Designing a nanobody against CheD

Our target is a probable chemoreceptor glutamine deamidase, CheD, from Oxalobacteraceae. The site is the face of a helix, together with the loop and strand that follow it.

Here is the target: MSARCGNRPISDLPDAFEHLPESLPVALRVGARDDGRDDARRIFLEPGDYFVGGQDYVVRTMLGSCVSIVLWHPILRFGAMSHFLLASQPGQPCRRRSGMYADQVMDIMTGALEQAGIAVDQCIAKVFGGGNMFPDFCLPDSLHVGRRNGEAALALVGEHGLRLAAEDLFGVGYRDITFDVRTGDVWVRHSRETS

And here is the starting binder, a 119-residue nanobody: QVQLQESGGGLVQAGGSLRLSCAASGSTGGIFRMGWYRQAPGKLRELVAAIKYLGNARYADSVKGRFTISRDNAKNTVYLQMNSLKAEDTAVYYCNARKLLRGDVAEYWGQGTQVTVSS

Here is the predicted structure of the unmutated complex.
Amino acid sequence: MSARCGNRPISDLPDAFEHLPESLPVALRVGARDDGRDDARRIFLEPGDYFVGGQDYVVRTMLGSCVSIVLWHPILRFGAMSHFLLASQPGQPCRRRSGMYADQVMDIMTGALEQAGIAVDQCIAKVFGGGNMFPDFCLPDSLHVGRRNGEAALALVGEHGLRLAAEDLFGVGYRDITFDVRTGDVWVRHSRETS
Amino acid sequence: QVQLQESGGGLVQAGGSLRLSCAASGSTGGIFRMGWYRQAPGKLRELVAAIKYLGNARYADSVKGRFTISRDNAKNTVYLQMNSLKAEDTAVYYCNARKLLRGDVAEYWGQGTQVTVSS
């Protein structure tokens, strides 16, 4: 399935894109604007944070064993990004959802997109992180947190029927990632400098 | 690729119980759904139960309250506990898995295990 900014040639767009919202709830600009690049907002996500917003944002985070799920609508140029630490909350969860947990932050992000009038199945997904920060411990893959987080992210994407457009998971070290909501691109810088 | 190995089928009297197991091996990362289908002679294959990676289960109406699906993610294994078995539960039971691939979804099947419920 392919998407085009601002244009919808009949042969390239599925009928589902005909139900796009006319306006979006998040469009805040600072300063004078005739080129959207000068107005880009920069957000840094700490662990447990998440982002939902429009094309003027650039969202960055740093991932060790944590994982980001990125959701992006290719026509509306509207997206979401997480920085979760664990696949699910141990024990009995409290009533408030938290960005710390993969299952809960996926609900938060998809819920916010739906509240904005965006059909989640029109989005693509990208996933990043899940690094092994302790390679010298020789743990089995099934026991290390980064593996569990990455597998949970992939499962959540599949369960929601989202198309996985990119992944950069696992391995040793951490990732510095930047999501440009205008283009949908995610830039990844790897580091092997672990303590 | 994913290989699915079923076990636990057999002959059992009506009202009895059986427990099926299905172990997934190979490239199992990205499996987001596992479940059981069944097919009786002359019938279409039907979903019996399915379970998501993080635990939500669904059941066919004909088995609700009698069958329980569960999952052990560390072992990549799903189980189907079948209680209060009836003659109409007689079928070949197939394990199924769905795995997320980049841009696609792959589906895998076991070879099936026979369950026979005698009166």

Every structure and outcome I describe comes from a prediction, and real binding may differ. Numbering runs sequentially along each chain, with no antibody scheme. Edits are always to the binder, and each variant is built on the current lead, the best design so far.

We begin in CDR3 with R102K. The arginine rests against the target's A165 and hydrogen bonds to its backbone. With R102K, the binder is predicted to hold the target just as tightly, and the lead stands. Lysine keeps the packing but loses the bond, and the pose shifts. That bond seems dispensable.

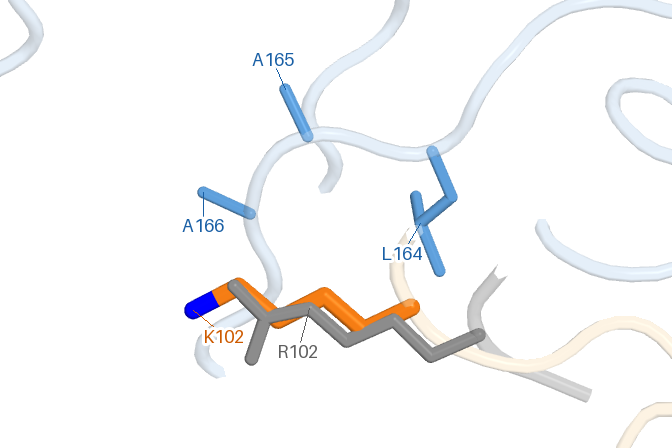
R102K near the target's L164, A165 and A166, with the old side chain gray, the new one orange and target residues blue. These views use one predicted model apiece and draw its polar contacts as dashes; only those that persist from model to model count as bonds in the text.

F32P replaces a CDR1 ring that lies across A155, G158 and E159 of the target helix. My guess from the model is that it weakens binding greatly, so we drop it. No reliable pose emerges. Glycine and alanine leave a flat patch on a helix, which probably suits a ring; proline removes that ring and constrains the backbone too.

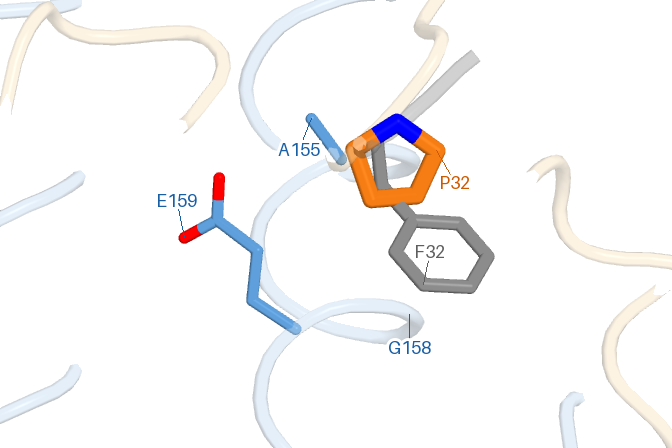
F32P beside the target's A155, G158 and E159.

Now take L101T with R102V. L101 only grazes the target's L164, while R102 holds its A165. The predicted affinity of this variant, set against the current lead, comes out ahead, and both edits carry forward. T101 still grazes L164, and V102 now packs against it. A small hydrophobic side chain plausibly suits that leucine, though I cannot separate the two edits.

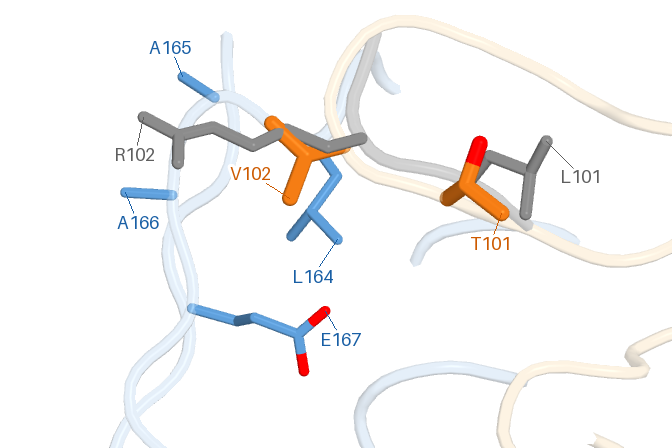
R102V and L101T with the target's L164 through E167.

I31F changes a CDR1 residue that just brushes the target's A155. With I31F, the binder appears in the model to bind about as tightly, and the lead is unchanged. The ring also just brushes A155, while the binder's L100 loses touch with the target's L154. The extra bulk seems to find nothing to fill.

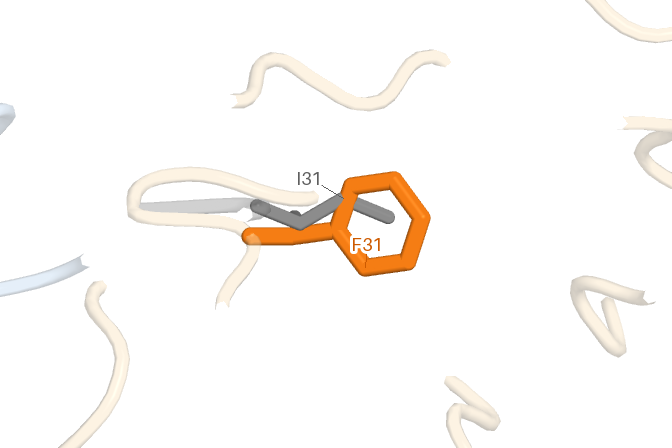
I31F, with no target residue near enough to draw.

Next, F32I and V102S alter the ring on the target helix and the valine against the target's L164. I expect this pair to weaken binding sharply, and we leave it behind. The model cannot place the binder with confidence. Two hydrophobic contacts change at once, and either could be responsible.

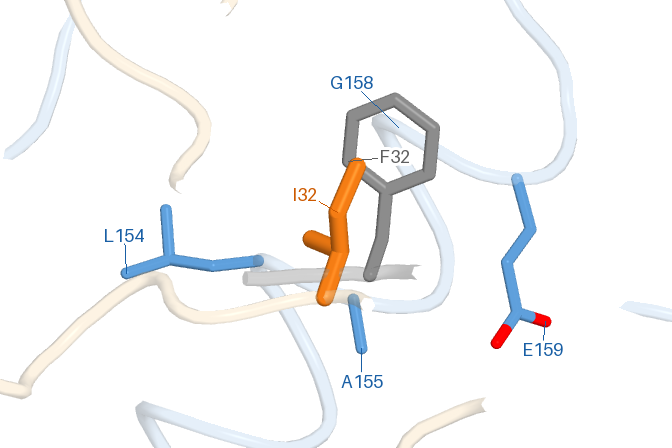
F32I beside the target's L154, A155, G158 and E159.

G29S adds a side chain in CDR1, where glycine hardly reaches the target's E151 and L154. Its computed affinity comes out ahead, making this the current lead. Serine hydrogen bonds to the target's R147 and E151. A hydroxyl can both donate and accept, which likely suits these charged neighbors.

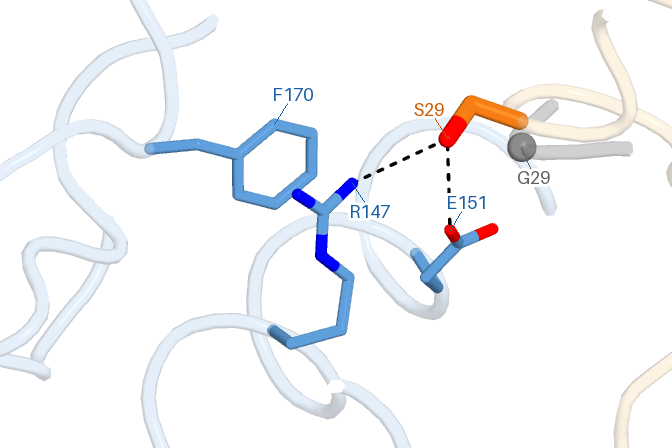
G29S with the target's R147, E151 and F170.

V102E and G103Y both change residues at the target's L164: the valine packs on it, and the glycine bonds to it backbone to backbone. With these edits, the binder is predicted to bind far less tightly, so neither stays. E102 forms a salt bridge with the target's R8, and Y103 lies against its R163 and A165. Both L164 contacts vanish, as does the bond from the binder's S29 to R147. Charge and bulk may pull CDR3 out of place.

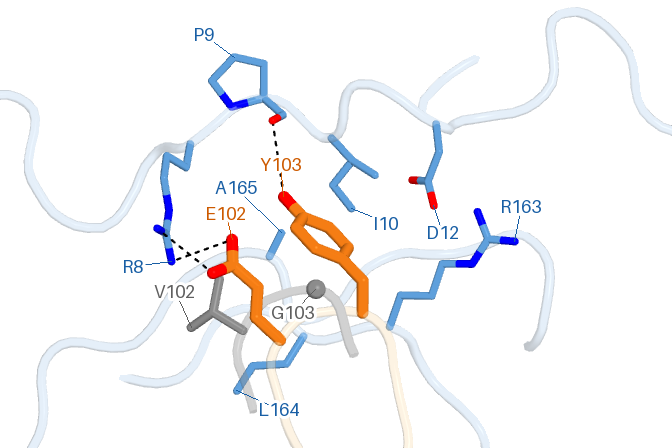
G103Y and V102E with target residues including R8, R163, L164 and A165.

Consider S29R with F32S, replacing the serine bonded to the target's R147 and E151 and the ring on its helix. My prediction is that binding weakens, and the lead stays. R29 reaches the target's E167 for a salt bridge and rests on its F170. S32 touches the target's A155 and E159 but leaves G158 uncovered, and V102 picks up its A166. The new contacts apparently cannot repay what is lost.

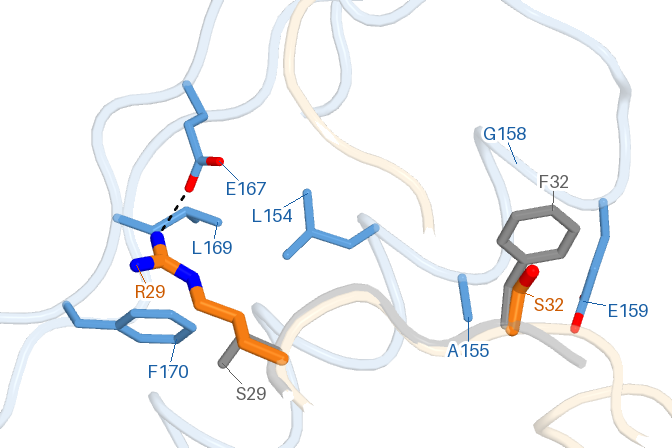
S29R and F32S with target residues including A155, G158, E159, E167 and F170.

F32I with V102A again changes the ring on the target helix and the valine on the target's L164. The modelled affinity comes out far behind, and the pair is discarded. There is no trustworthy pose. Both such pairs share F32I, so I suspect the isoleucine, though position 102 also shrinks each time.

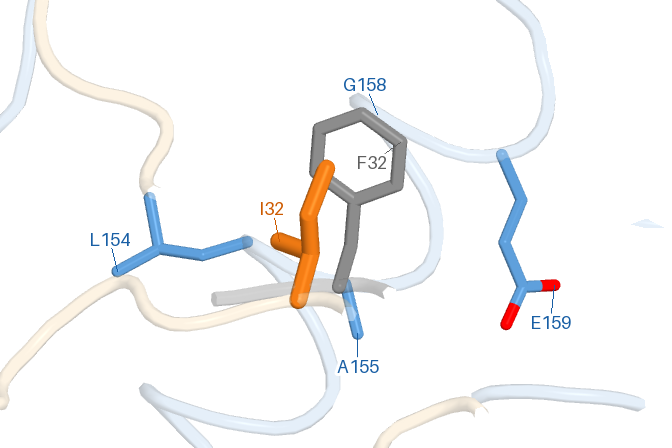
F32I near the target's L154, A155, G158 and E159.

D104G removes a CDR3 side chain with no lasting target contact. With D104G, the binder is expected to bind just as tightly, and we keep the lead. Glycine makes no lasting contact either, and the binder's G103 loses its backbone bond to the target's L164. That bond alone seems to matter little.

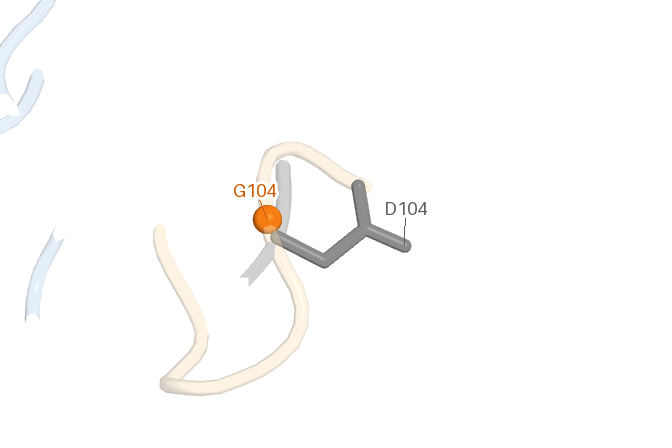
D104G, with no target residue close enough to show.

Now K52H with L100T. In CDR2, K52 leans on the target's E159; in CDR3, L100 nestles among its L154, V157, G158 and L164. My guess from the prediction is that binding weakens greatly, so we pass over both. H52 still meets E159. T100 keeps L164 but trades the remaining packing for hydrogen bonds to the backbone of L154 and G158, and contacts shift in CDR1 and CDR2. A polar group probably suits this hydrophobic hollow poorly, although histidine may share the blame.

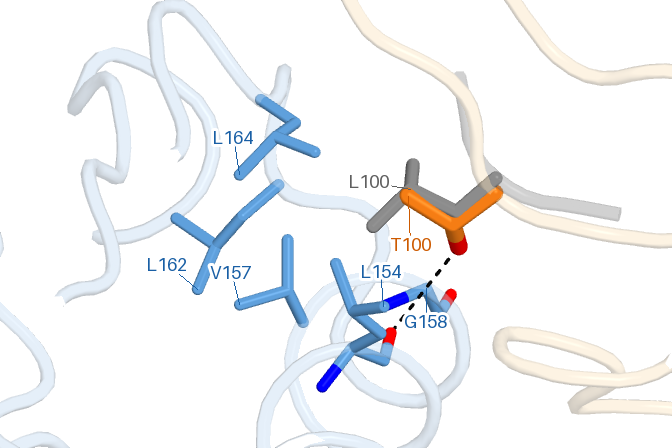
L100T among the target's L154, V157, G158, L162 and L164.

K52S with T101L replaces the lysine on the target's E159 and the threonine grazing its L164. The predicted affinity comes out behind, and the lead holds. S52 hydrogen bonds to E159, L101 still only grazes L164, and the binder's L54 leaves the target's D103. Losing a positive charge beside a glutamate could be the cost, but the restored leucine could contribute.

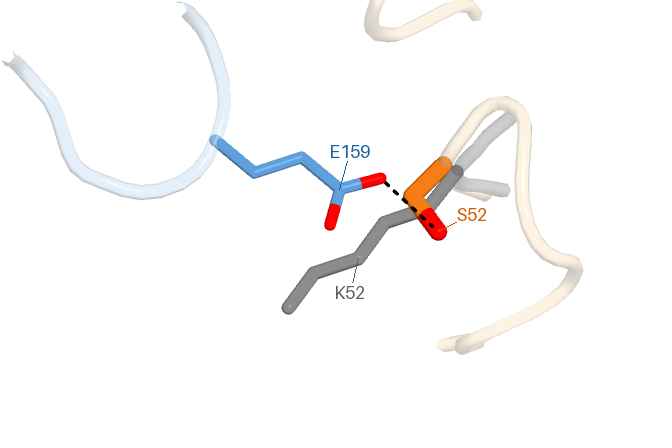
K52S next to the target's E159.

L100G strips away the side chain lying between the target's L154, V157, G158 and L164. With this edit, the modelled binder binds far less tightly, and we reject it. Glycine makes no steady contact, and the binder's S29 loses the target's R147. This single edit suggests that the hollow needs filling.

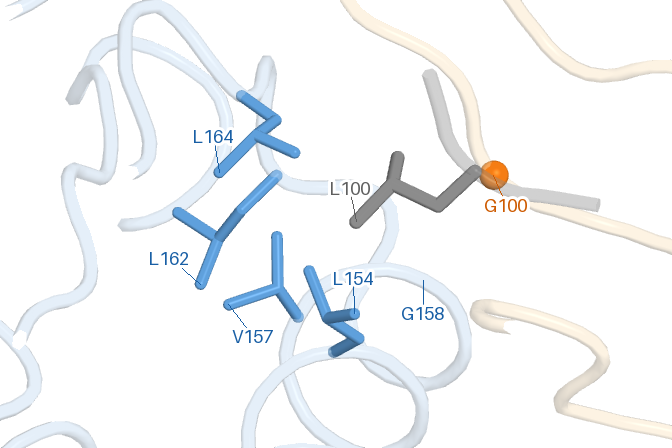
L100G with the target's L154, V157, G158, L162 and L164.

R33P and L100I change a CDR1 arginine without steady target contact and the leucine in that hollow. I expect the pair to strengthen binding, and it becomes the current lead. I100 packs against the target's L154, V157 and L164, while P33 has no steady contact. The binder's G30 gains a backbone bond to the target's E151 and V102 reaches its A166, though S29 lets go of its R147. Isoleucine keeps the hollow hydrophobic and proline may brace CDR1, but neither is tested alone.

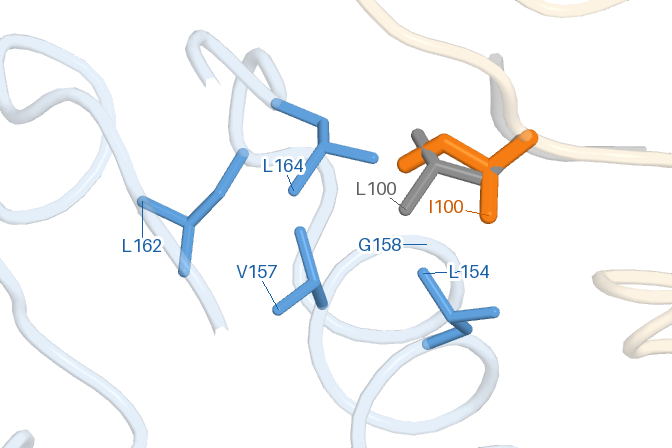
L100I among the target's L154, V157, G158, L162 and L164.

Take G30R with F32W. G30 bonds through its backbone to the target's E151, and F32 covers the flat patch. The computed affinity comes out far behind, so neither is kept. R30 touches the target's L154 and pairs with its E167, while W32 shifts from its E159 toward L154. Binder residues L54 and R98 gain contacts, but S29 and position 30 both lose E151. The larger side chains may displace CDR1.

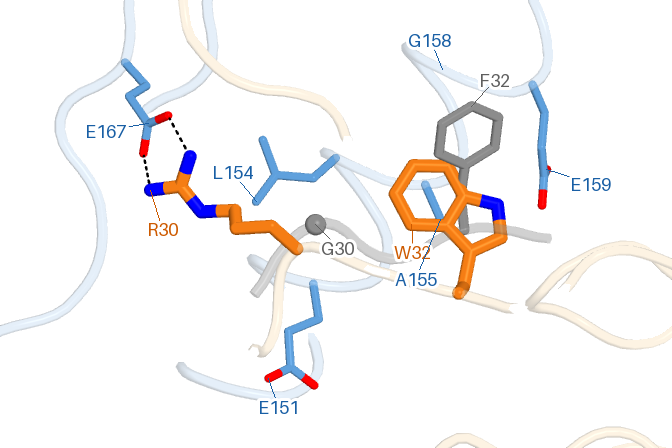
F32W and G30R with the target's E151, L154, A155, G158, E159 and E167.

F32L and T101V alter the ring on the target helix and the threonine at the edge of the target's L164. With both, the binder is predicted to bind much less tightly, and the lead remains. L32 keeps the target's A155 and G158 but misses E159; V101 barely reaches L164. The binder's Y53 gains a bond to the target's E151, while S29 and G30 lose theirs. Hydrophobicity alone seems insufficient at position 32, though this is again a pair.

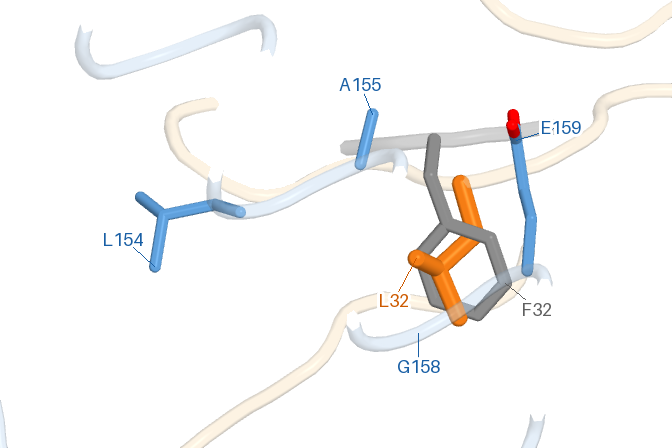
F32L beside the target's L154, A155, G158 and E159.

S29T with K52D replaces the serine bonded to the target's E151 and the lysine against its E159. My guess from the model is that binding weakens severely, and we set both aside. No dependable pose is found. Aspartate may repel E159, and threonine's extra methyl may crowd CDR1.

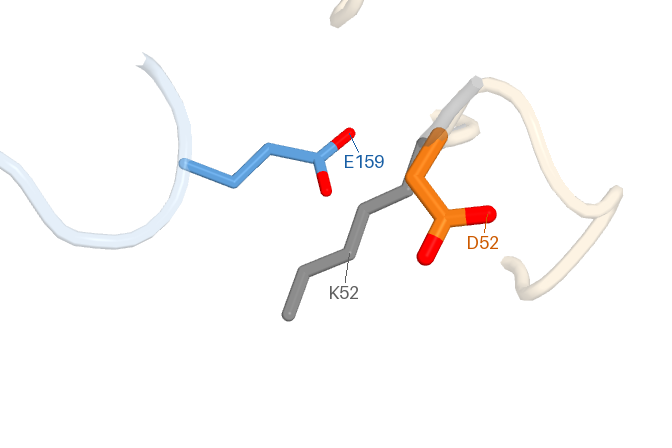
K52D near the target's E159, with the variant laid onto the earlier design's pose.

The best design overall carries G29S, R33P, L100I, L101T and R102V. It is predicted to bind far better than the start, with a confidently modelled interface.

Here is its sequence: QVQLQESGGGLVQAGGSLRLSCAASGSTSGIFPMGWYRQAPGKLRELVAAIKYLGNARYADSVKGRFTISRDNAKNTVYLQMNSLKAEDTAVYYCNARKITVGDVAEYWGQGTQVTVSS

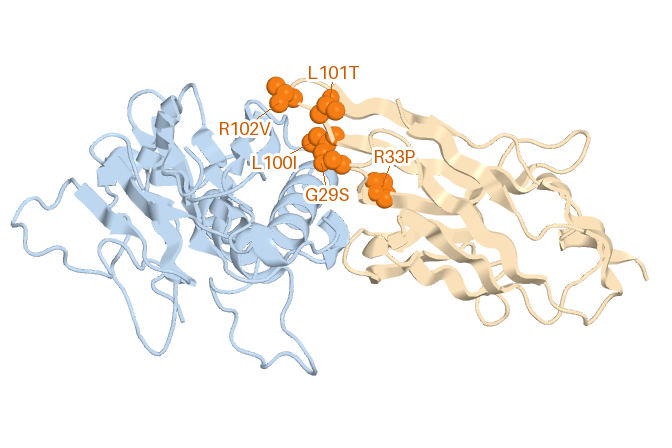
The final complex, with the target pale blue, the binder pale orange and side chains that differ from the start as orange spheres.

So what does this target want? The predictions favor phenylalanine at binder position 32, over the target's A155, G158 and E159. Every variant replacing it fares worse, though only proline is tried alone. They favor isoleucine or leucine at 100, filling the hollow of the target's L154, V157 and L164, and valine at 102 along its L164 to A166, with glycine at 103.

At the target's E151, they favor serine at 29 and glycine at 30. In CDR2, they favor keeping K52 beside the target's E159; Y53 on the helix and L54 on the target's D103 also form part of the interface, but are never varied. The things to avoid appear to be an empty or polar position 100, an acid at 52, and bulk or charge that buys a new salt bridge at the expense of these close contacts.